User: The target is a RING-type E3 ubiquitin transferase from Prunus.

Target sequence: MKEEIKARALKKEWDLLIKDYNVCVAFLLVLSNSAEEAAVREPLDQAAVLLRPKPASKASVEALEKLVFDGEVDYQCVVCMEEIVRGDQVTCLPCSHVFHGNCVVKWLKLSHTCPVCRFKLPTE

Starting minibinder: SRIAKLLRENKESNRGIKSLIKEPSKAMEEGEATVEEKEEMIEEVKEEIKEMKKLLVELYEEIVNQ

Predicted complex (target, then binder):
């Protein structure tokens, strides 16, 4: 009985780790695009230019809903990789993903997409 | 450049973790591993993800500060 309970707990912990890893991979892909833009001074080709991340418009960022987080434990801001705890001031994107307010503003200056699901905010 | 170096380090970390989790994922589903082996697998992967997160934050900060 104790071994079965422990085995279920370990499987659950493993599944959470894999989910966490997949979020990290998604963030790496977005940072990869931004890093190539920052490191390269010239376009590689027209397709690469069209795929470059664009910042979200200032108006769209300012219009984002700000709230006090009242969600589940173990919620992580993927921008800074720190937990969001109840009572934190957060910004909610239209896709319903939440981030620390300062973190999401910094990200949206690089890319108009949600770091988690790639929901697009208006540019310009 | 610092950004290019950090990007390479992040991609290498990702490849390492992806390879590292392949066999343990099978063991977790098939139930072959002992509880102790599962604990070691989880701890090793947890540490590698923690390091990947550090590298991601460093890369993010370099990009934002450029």
């Amino acid at each position: 009985m104790k071994e079965e309970i422990k085995a279920r707990a370990l499987k659950k912990e493993w599944d959470l780790l894999i989910k966490d890893y997949n979020v990290c991979v998604a963030f790496l892909l977005v940072l990869s695009n931004s890093a190539e833009e920052a490191a390269v001074r010239e376009p590689l080709d027209q397709a690469a230019v069209l795929l470059r991340p664009k910042p979200a418009s200032k108006a769209s960022v300012e219009a984002l809903e700000k709230l006090v987080f009242d969600g589940e434990v173990d919620y992580q801001c993927v921008v800074c990789m720190e937990e969001i705890v109840r009572g934190d001031q957060v910004t909610c994107l239209p896709c319903s993903h939440v981030f620390h307010g300062n973190c999401v503003v910094k990200w949206l200056k690089l890319s108009h997409t949600c770091p988690v699901c790639r929901f697009k905010l208006p540019t310009e | 450049s610092r950004i290019a170096k950090l990007l390479r380090e992040n991609k290498e970390s990702n490849r390492g973790i992806k390879s590292l989790i392949k066999e343990p994922s099978k063991a977790m589903e098939e139930g072959e591993a002992t509880v102790e082996e599962k604990e070691e697998m989880i701890e090793e992967v947890k540490e590698e993800i923690k390091e990947m997160k550090k590298l991601l934050v460093e890369l993010y900060e370099e990009i934002v500060n450029q």

Expert: The structures and all effects on binding discussed here are computed by a structure prediction model, not measured.

User: What does S1Y+Y60D do to the binder?

Expert: The calculation strongly disfavors it. Binder Y60 lies against target F27, L31, V79 and K106, while S1 only grazes target A39. The mutant cannot be placed reliably. Putting a small, charged aspartate in that largely hydrophobic patch is a likely cause, though S1Y may contribute. The starting design remains the template.

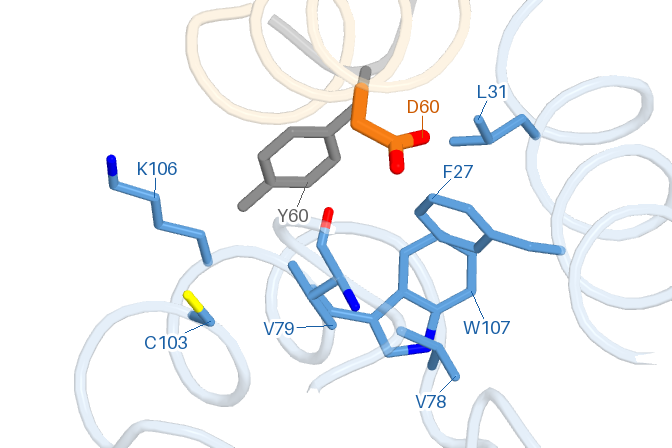
Y60D overlaid on the earlier pose near target F27, L31, V79 and K106, with the old side chain gray, the new one orange and target residues blue. Here and below, any dashes link polar atoms that lie close in one sampled model; the discussion ignores those that don't recur across predictions.

User: And V45A+L56Y?

Expert: Computed binding drops sharply, so neither mutation is kept. In the template, binder V45 touches target W14, and L56 sits against target C24, F27 and L28. No dependable complex emerges for the mutant. Alanine may leave a gap, or tyrosine may be too bulky for its site.

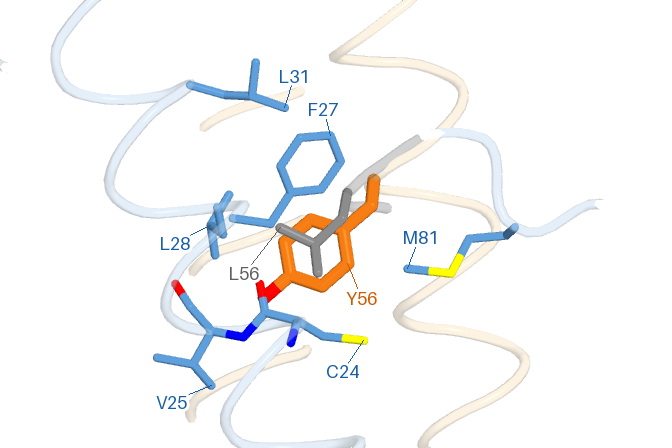
L56Y beside target C24, F27 and L28.

User: What about E29Y+E39K?

Expert: It scores about level with the template, which stays. Binder Y29 leans on target K11, which E29 hardly reached, and hydrogen-bonds to target D15. Binder K39 still touches target L10, but the salt bridge to target K6 gives way to a meeting of like charges. Gain and loss may cancel, or both may matter little.

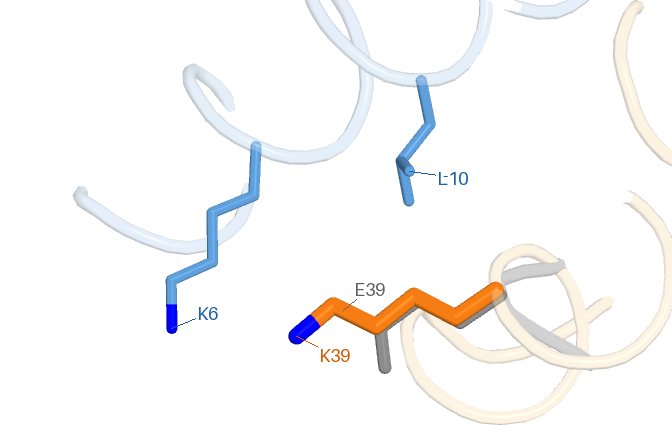
E39K with target K6 and L10.

User: How does N14D+I17V fare?

Expert: Predicted affinity is essentially unchanged, and the pair is not adopted. Binder D14 loses the backbone hydrogen bond that N14 made with target Y21, but still hydrogen-bonds to that residue and touches target L28. Binder V17 meets Y21 as isoleucine did. Both replacements resemble the originals in shape, which probably explains the tolerance.

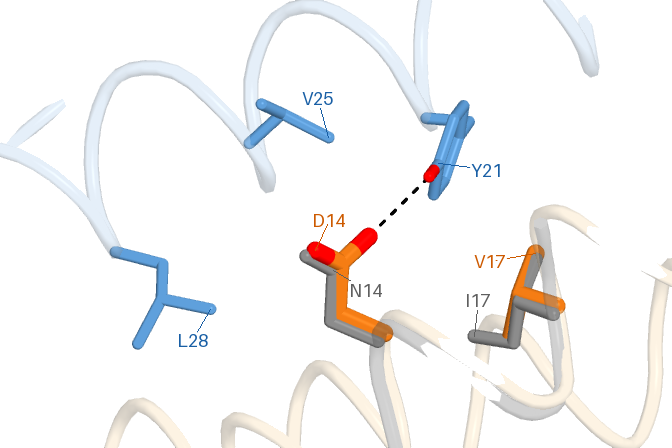
N14D and I17V near target Y21, V25 and L28.

User: What happens with N10S?

Expert: The modelled interaction holds steady, leaving the template as it is. Binder N10 rests on target L28, which the shorter serine only brushes. Elsewhere, binder L56 gains target L31 and binder M52 loses target V25. The asparagine's contact appears dispensable.

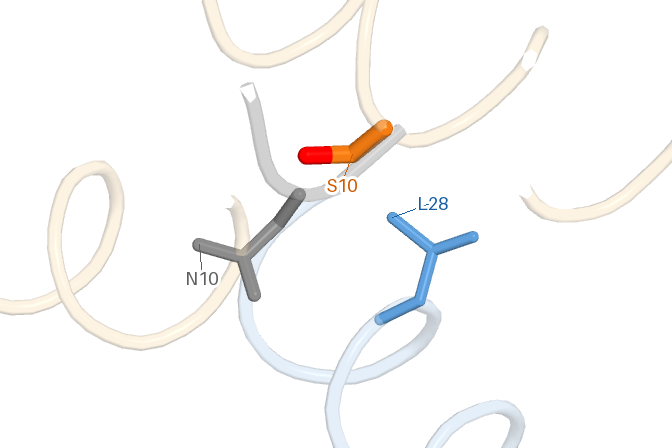
N10S next to target L28.

User: And S25E+V35N?

Expert: This mutant is favored by the calculation and becomes the template. Binder V35 touched target K6. N35 keeps that contact, adds target A7 and L10, and hydrogen-bonds to target E3, including its backbone. Binder E25 lies against target W14 as serine did, and binder E29 gains a salt bridge to target K11. An amide can make hydrogen bonds that valine's side chain cannot, a plausible source of the gain, but the mutations are not separated.

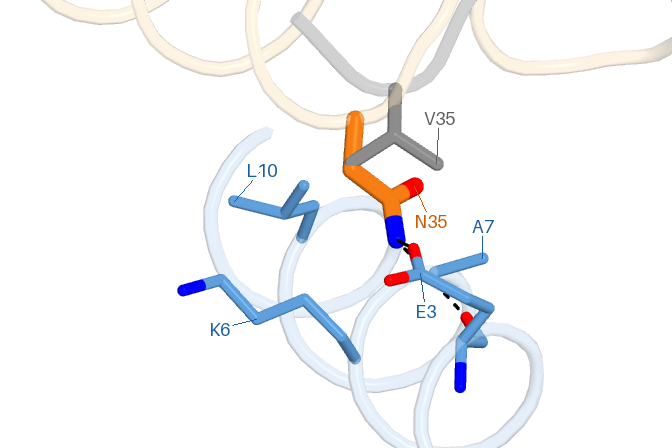
V35N among target E3, K6, A7 and L10.

User: What does L59M do?

Expert: It is expected to reduce affinity greatly and is discarded. Binder L59 sits against target L31, and with methionine the model finds no convincing arrangement of the complex. Branched leucine may fit better than a flexible chain, but that contact hardly explains so large an effect.

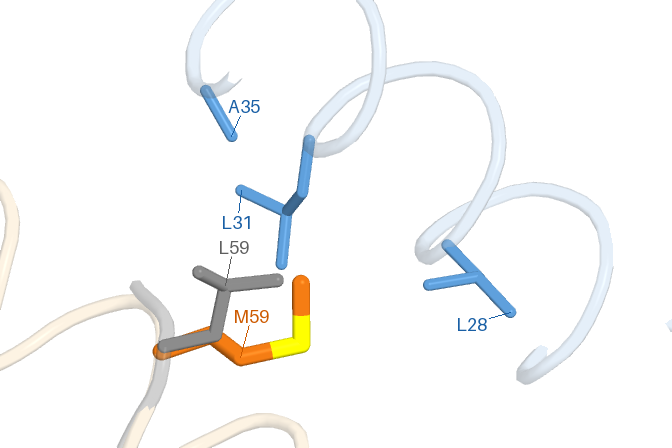
L59M overlaid on the earlier pose, near target L28, L31 and A35.

User: How about K18L+V64W?

Expert: The mutant scores far below the template and is set aside. Binder position 18 trades a glancing touch on target Y21 for contact with target V25. Binder V64 rested on target L110, whereas W64 meets target L31 and R52. The binder shifts, and its I3 and N10 lose target A35 and L28, respectively. The large indole may force that movement, though K18L could share the blame.

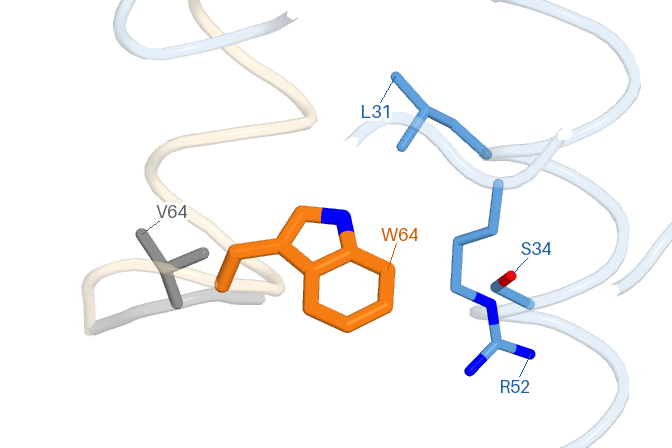
V64W near target L31, S34 and R52, with the old binder overlaid on the new pose.

User: What about N14D+Y60F?

Expert: Computed binding goes up, and both mutations enter the template. Binder D14 keeps the asparagine's hydrogen bonds to target Y21 and its contact with target L28. Binder Y60 was touching target F27, L31 and W107, and F60 adds V79, K106 and L110. Without the hydroxyl, the ring presumably settles better into this nonpolar pocket. The contacts point toward Y60F, although this pair alone cannot establish that.

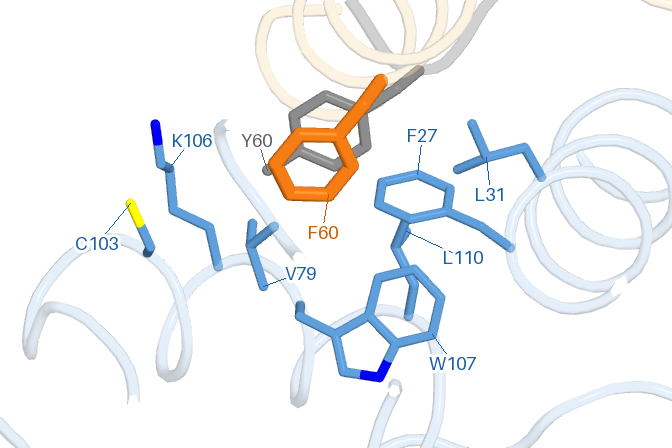
Y60F surrounded by target F27, L31, V79, K106, W107 and L110.

User: And K53A?

Expert: The modelled interaction gets much weaker, so lysine stays. Binder K53 forms a salt bridge with target D20, hydrogen-bonds to target Q76 and lies along target C24 and M81. Alanine retains just a faint touch on M81. The site seems to use both the lysine's charged tip and its long hydrocarbon stem.

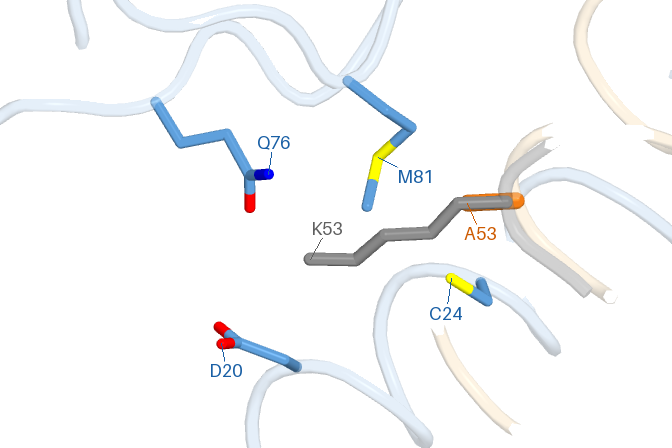
K53A with target D20, C24, Q76 and M81.

User: What comes of E29D+I63N?

Expert: It is heavily disfavored by the calculation, and the template is retained. Binder D29 makes a salt bridge with target K11, which E29 scarcely reaches in this template. However, binder I63 covered target L31, S34, A35 and L110, and N63 keeps only L31. Binder L7 and N10 also lose target S32 and L28, respectively. The loss of hydrophobic cover at 63 is the likelier cause, though it is not isolated.

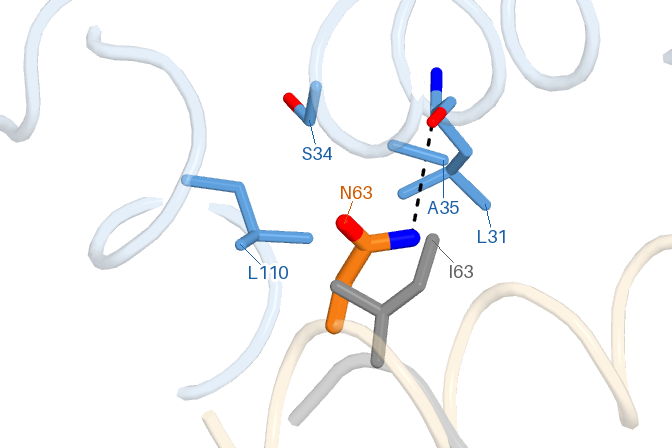
I63N near target L31, S34, A35 and L110.

User: How does N35F+V45W do?

Expert: Computed binding falls steeply, and neither mutation carries forward. Binder F35 still touches target K6 and L10, but gives up target A7 and the hydrogen bonds to target E3. Binder V45 contacted target W14 and L17, while W45 meets only L17. Both side chains grow yet lose partners, suggesting that at least one ring fits poorly.

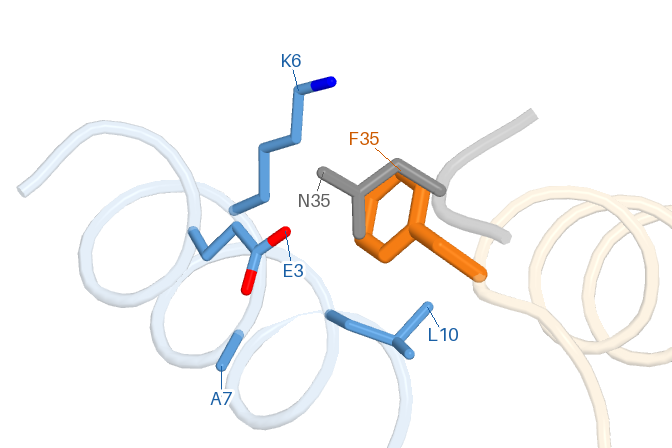
N35F beside target E3, K6, A7 and L10.

User: And E39K+L56I?

Expert: The mutant scores below the template and is dropped. Binder K39 loses the salt bridge to target K6 and nearly leaves target L10. Binder I56 keeps target C24 and F27 but exchanges L28 for M81. Since E39K was tolerated alongside E29Y, isoleucine's branching close to the backbone may be the problem. That earlier template was different, however, so the lost charge pair could also matter.

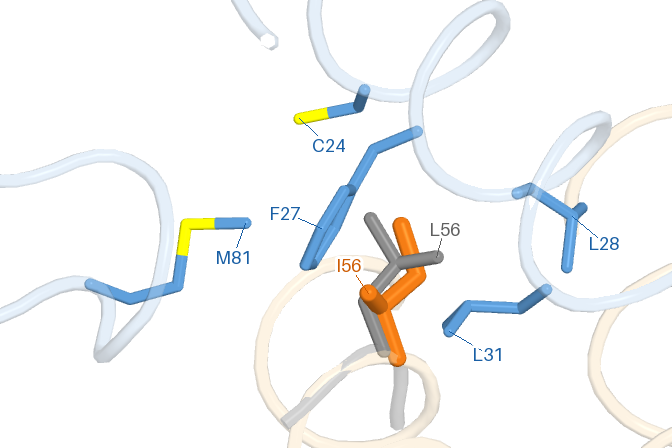
L56I among target C24, F27, L28 and M81.

User: What does I42F+L59F give?

Expert: It is expected to reduce affinity, so the template stands. Binder I42 touches target L10, E13 and W14, but F42 holds only L10. Binder F59 spreads from target L31 onto L28, S32 and A35. The wider contact at 59 may fail to offset the loss at 42, or may itself be crowding.

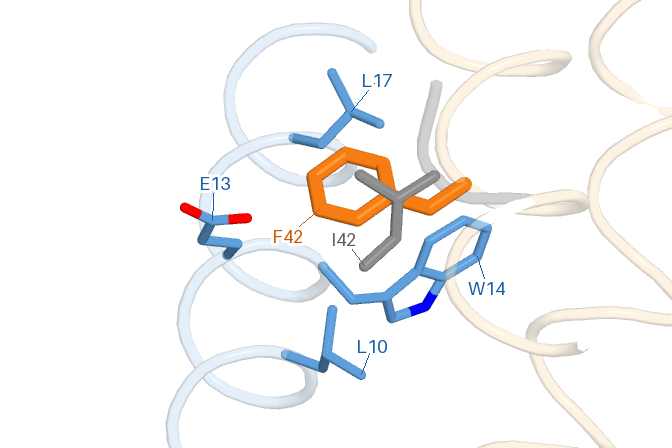
I42F near target L10, E13, W14 and L17.

User: What about L56N?

Expert: The modelled interaction gets stronger, and this mutant is the new template. Binder L56 lay against target C24, F27 and L28. N56 stays on F27 and hydrogen-bonds to the backbone of C24. Elsewhere, binder E29 pairs with target K11, while binder K53 loses its hydrogen bond to target Q76. A compact amide that reaches the backbone appears to be worth more here than leucine's hydrophobic contact. Neither tyrosine nor isoleucine, each tried with another mutation, offers that chemistry.

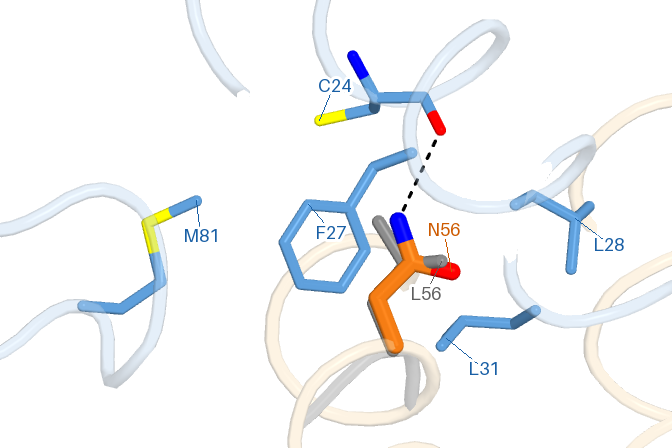
L56N with target C24, F27 and L28.

User: And F60Y?

Expert: The mutant scores far below the template, so phenylalanine is kept. Binder Y60 still touches target F27, L31, V79 and W107, but loses K106 and L110, and binder V57 slips off target C80. Only a hydroxyl is added, which suggests that the pocket accommodates a polar tip poorly. It also supports Y60F as the source of the earlier gain with N14D.

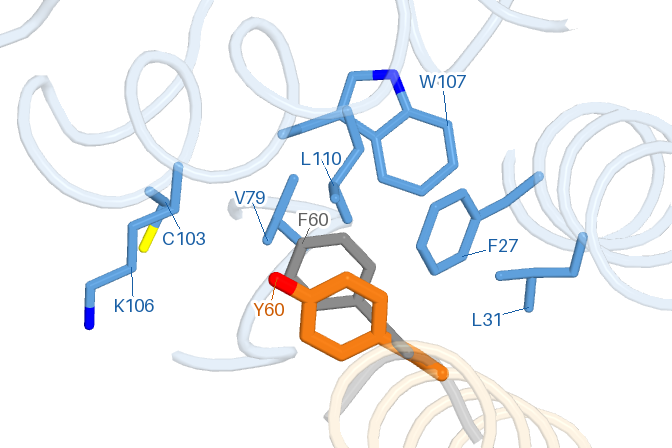
F60Y amid target F27, L31, V79, K106, W107 and L110.

User: Which design comes out best?

Expert: The one carrying N14D+S25E+V35N+L56N+Y60F. Its computed binding is far above that of the starting design, and its interface is predicted with confidence.

Final sequence: SRIAKLLRENKESDRGIKSLIKEPEKAMEEGEATNEEKEEMIEEVKEEIKEMKKLNVELFEEIVNQ

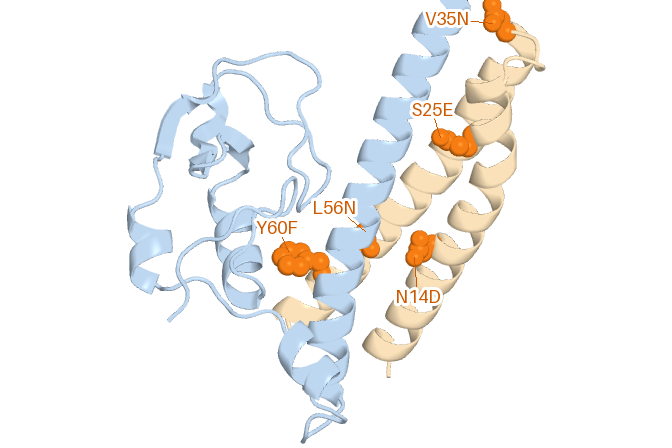
The final complex, with the target pale blue, the binder pale orange and the side chains that differ from the start as orange spheres.

User: What does this target want from a binder?

Expert: The predictions favor close-fitting hydrophobic side chains, with polar groups where they have a partner. The clearest preferences lie on the binder's second helix. Position 60 does best with phenylalanine in the pocket of target F27, L31, V79, W107 and L110. Position 59 favors leucine against target L31, position 56 asparagine at the backbone of target C24, and position 53 lysine reaching target D20.

Less certainly, because the evidence comes from paired mutations, the predictions favor binder N35 near target E3, I42 and V45 along target W14, and I63 and V64 by target L110. On the first helix, binder positions 14, 17 and 21 meet target Y21, and modest changes at 10, 14 and 17 are tolerated.

The changes to avoid, by these predictions, are a polar tip at binder position 60, methionine at 59 and shortening K53 to alanine. Added bulk also calls for caution: every mutant with a new aromatic ring at 35, 42, 45, 56, 59 or 64 scores below its template, although each carries a second mutation.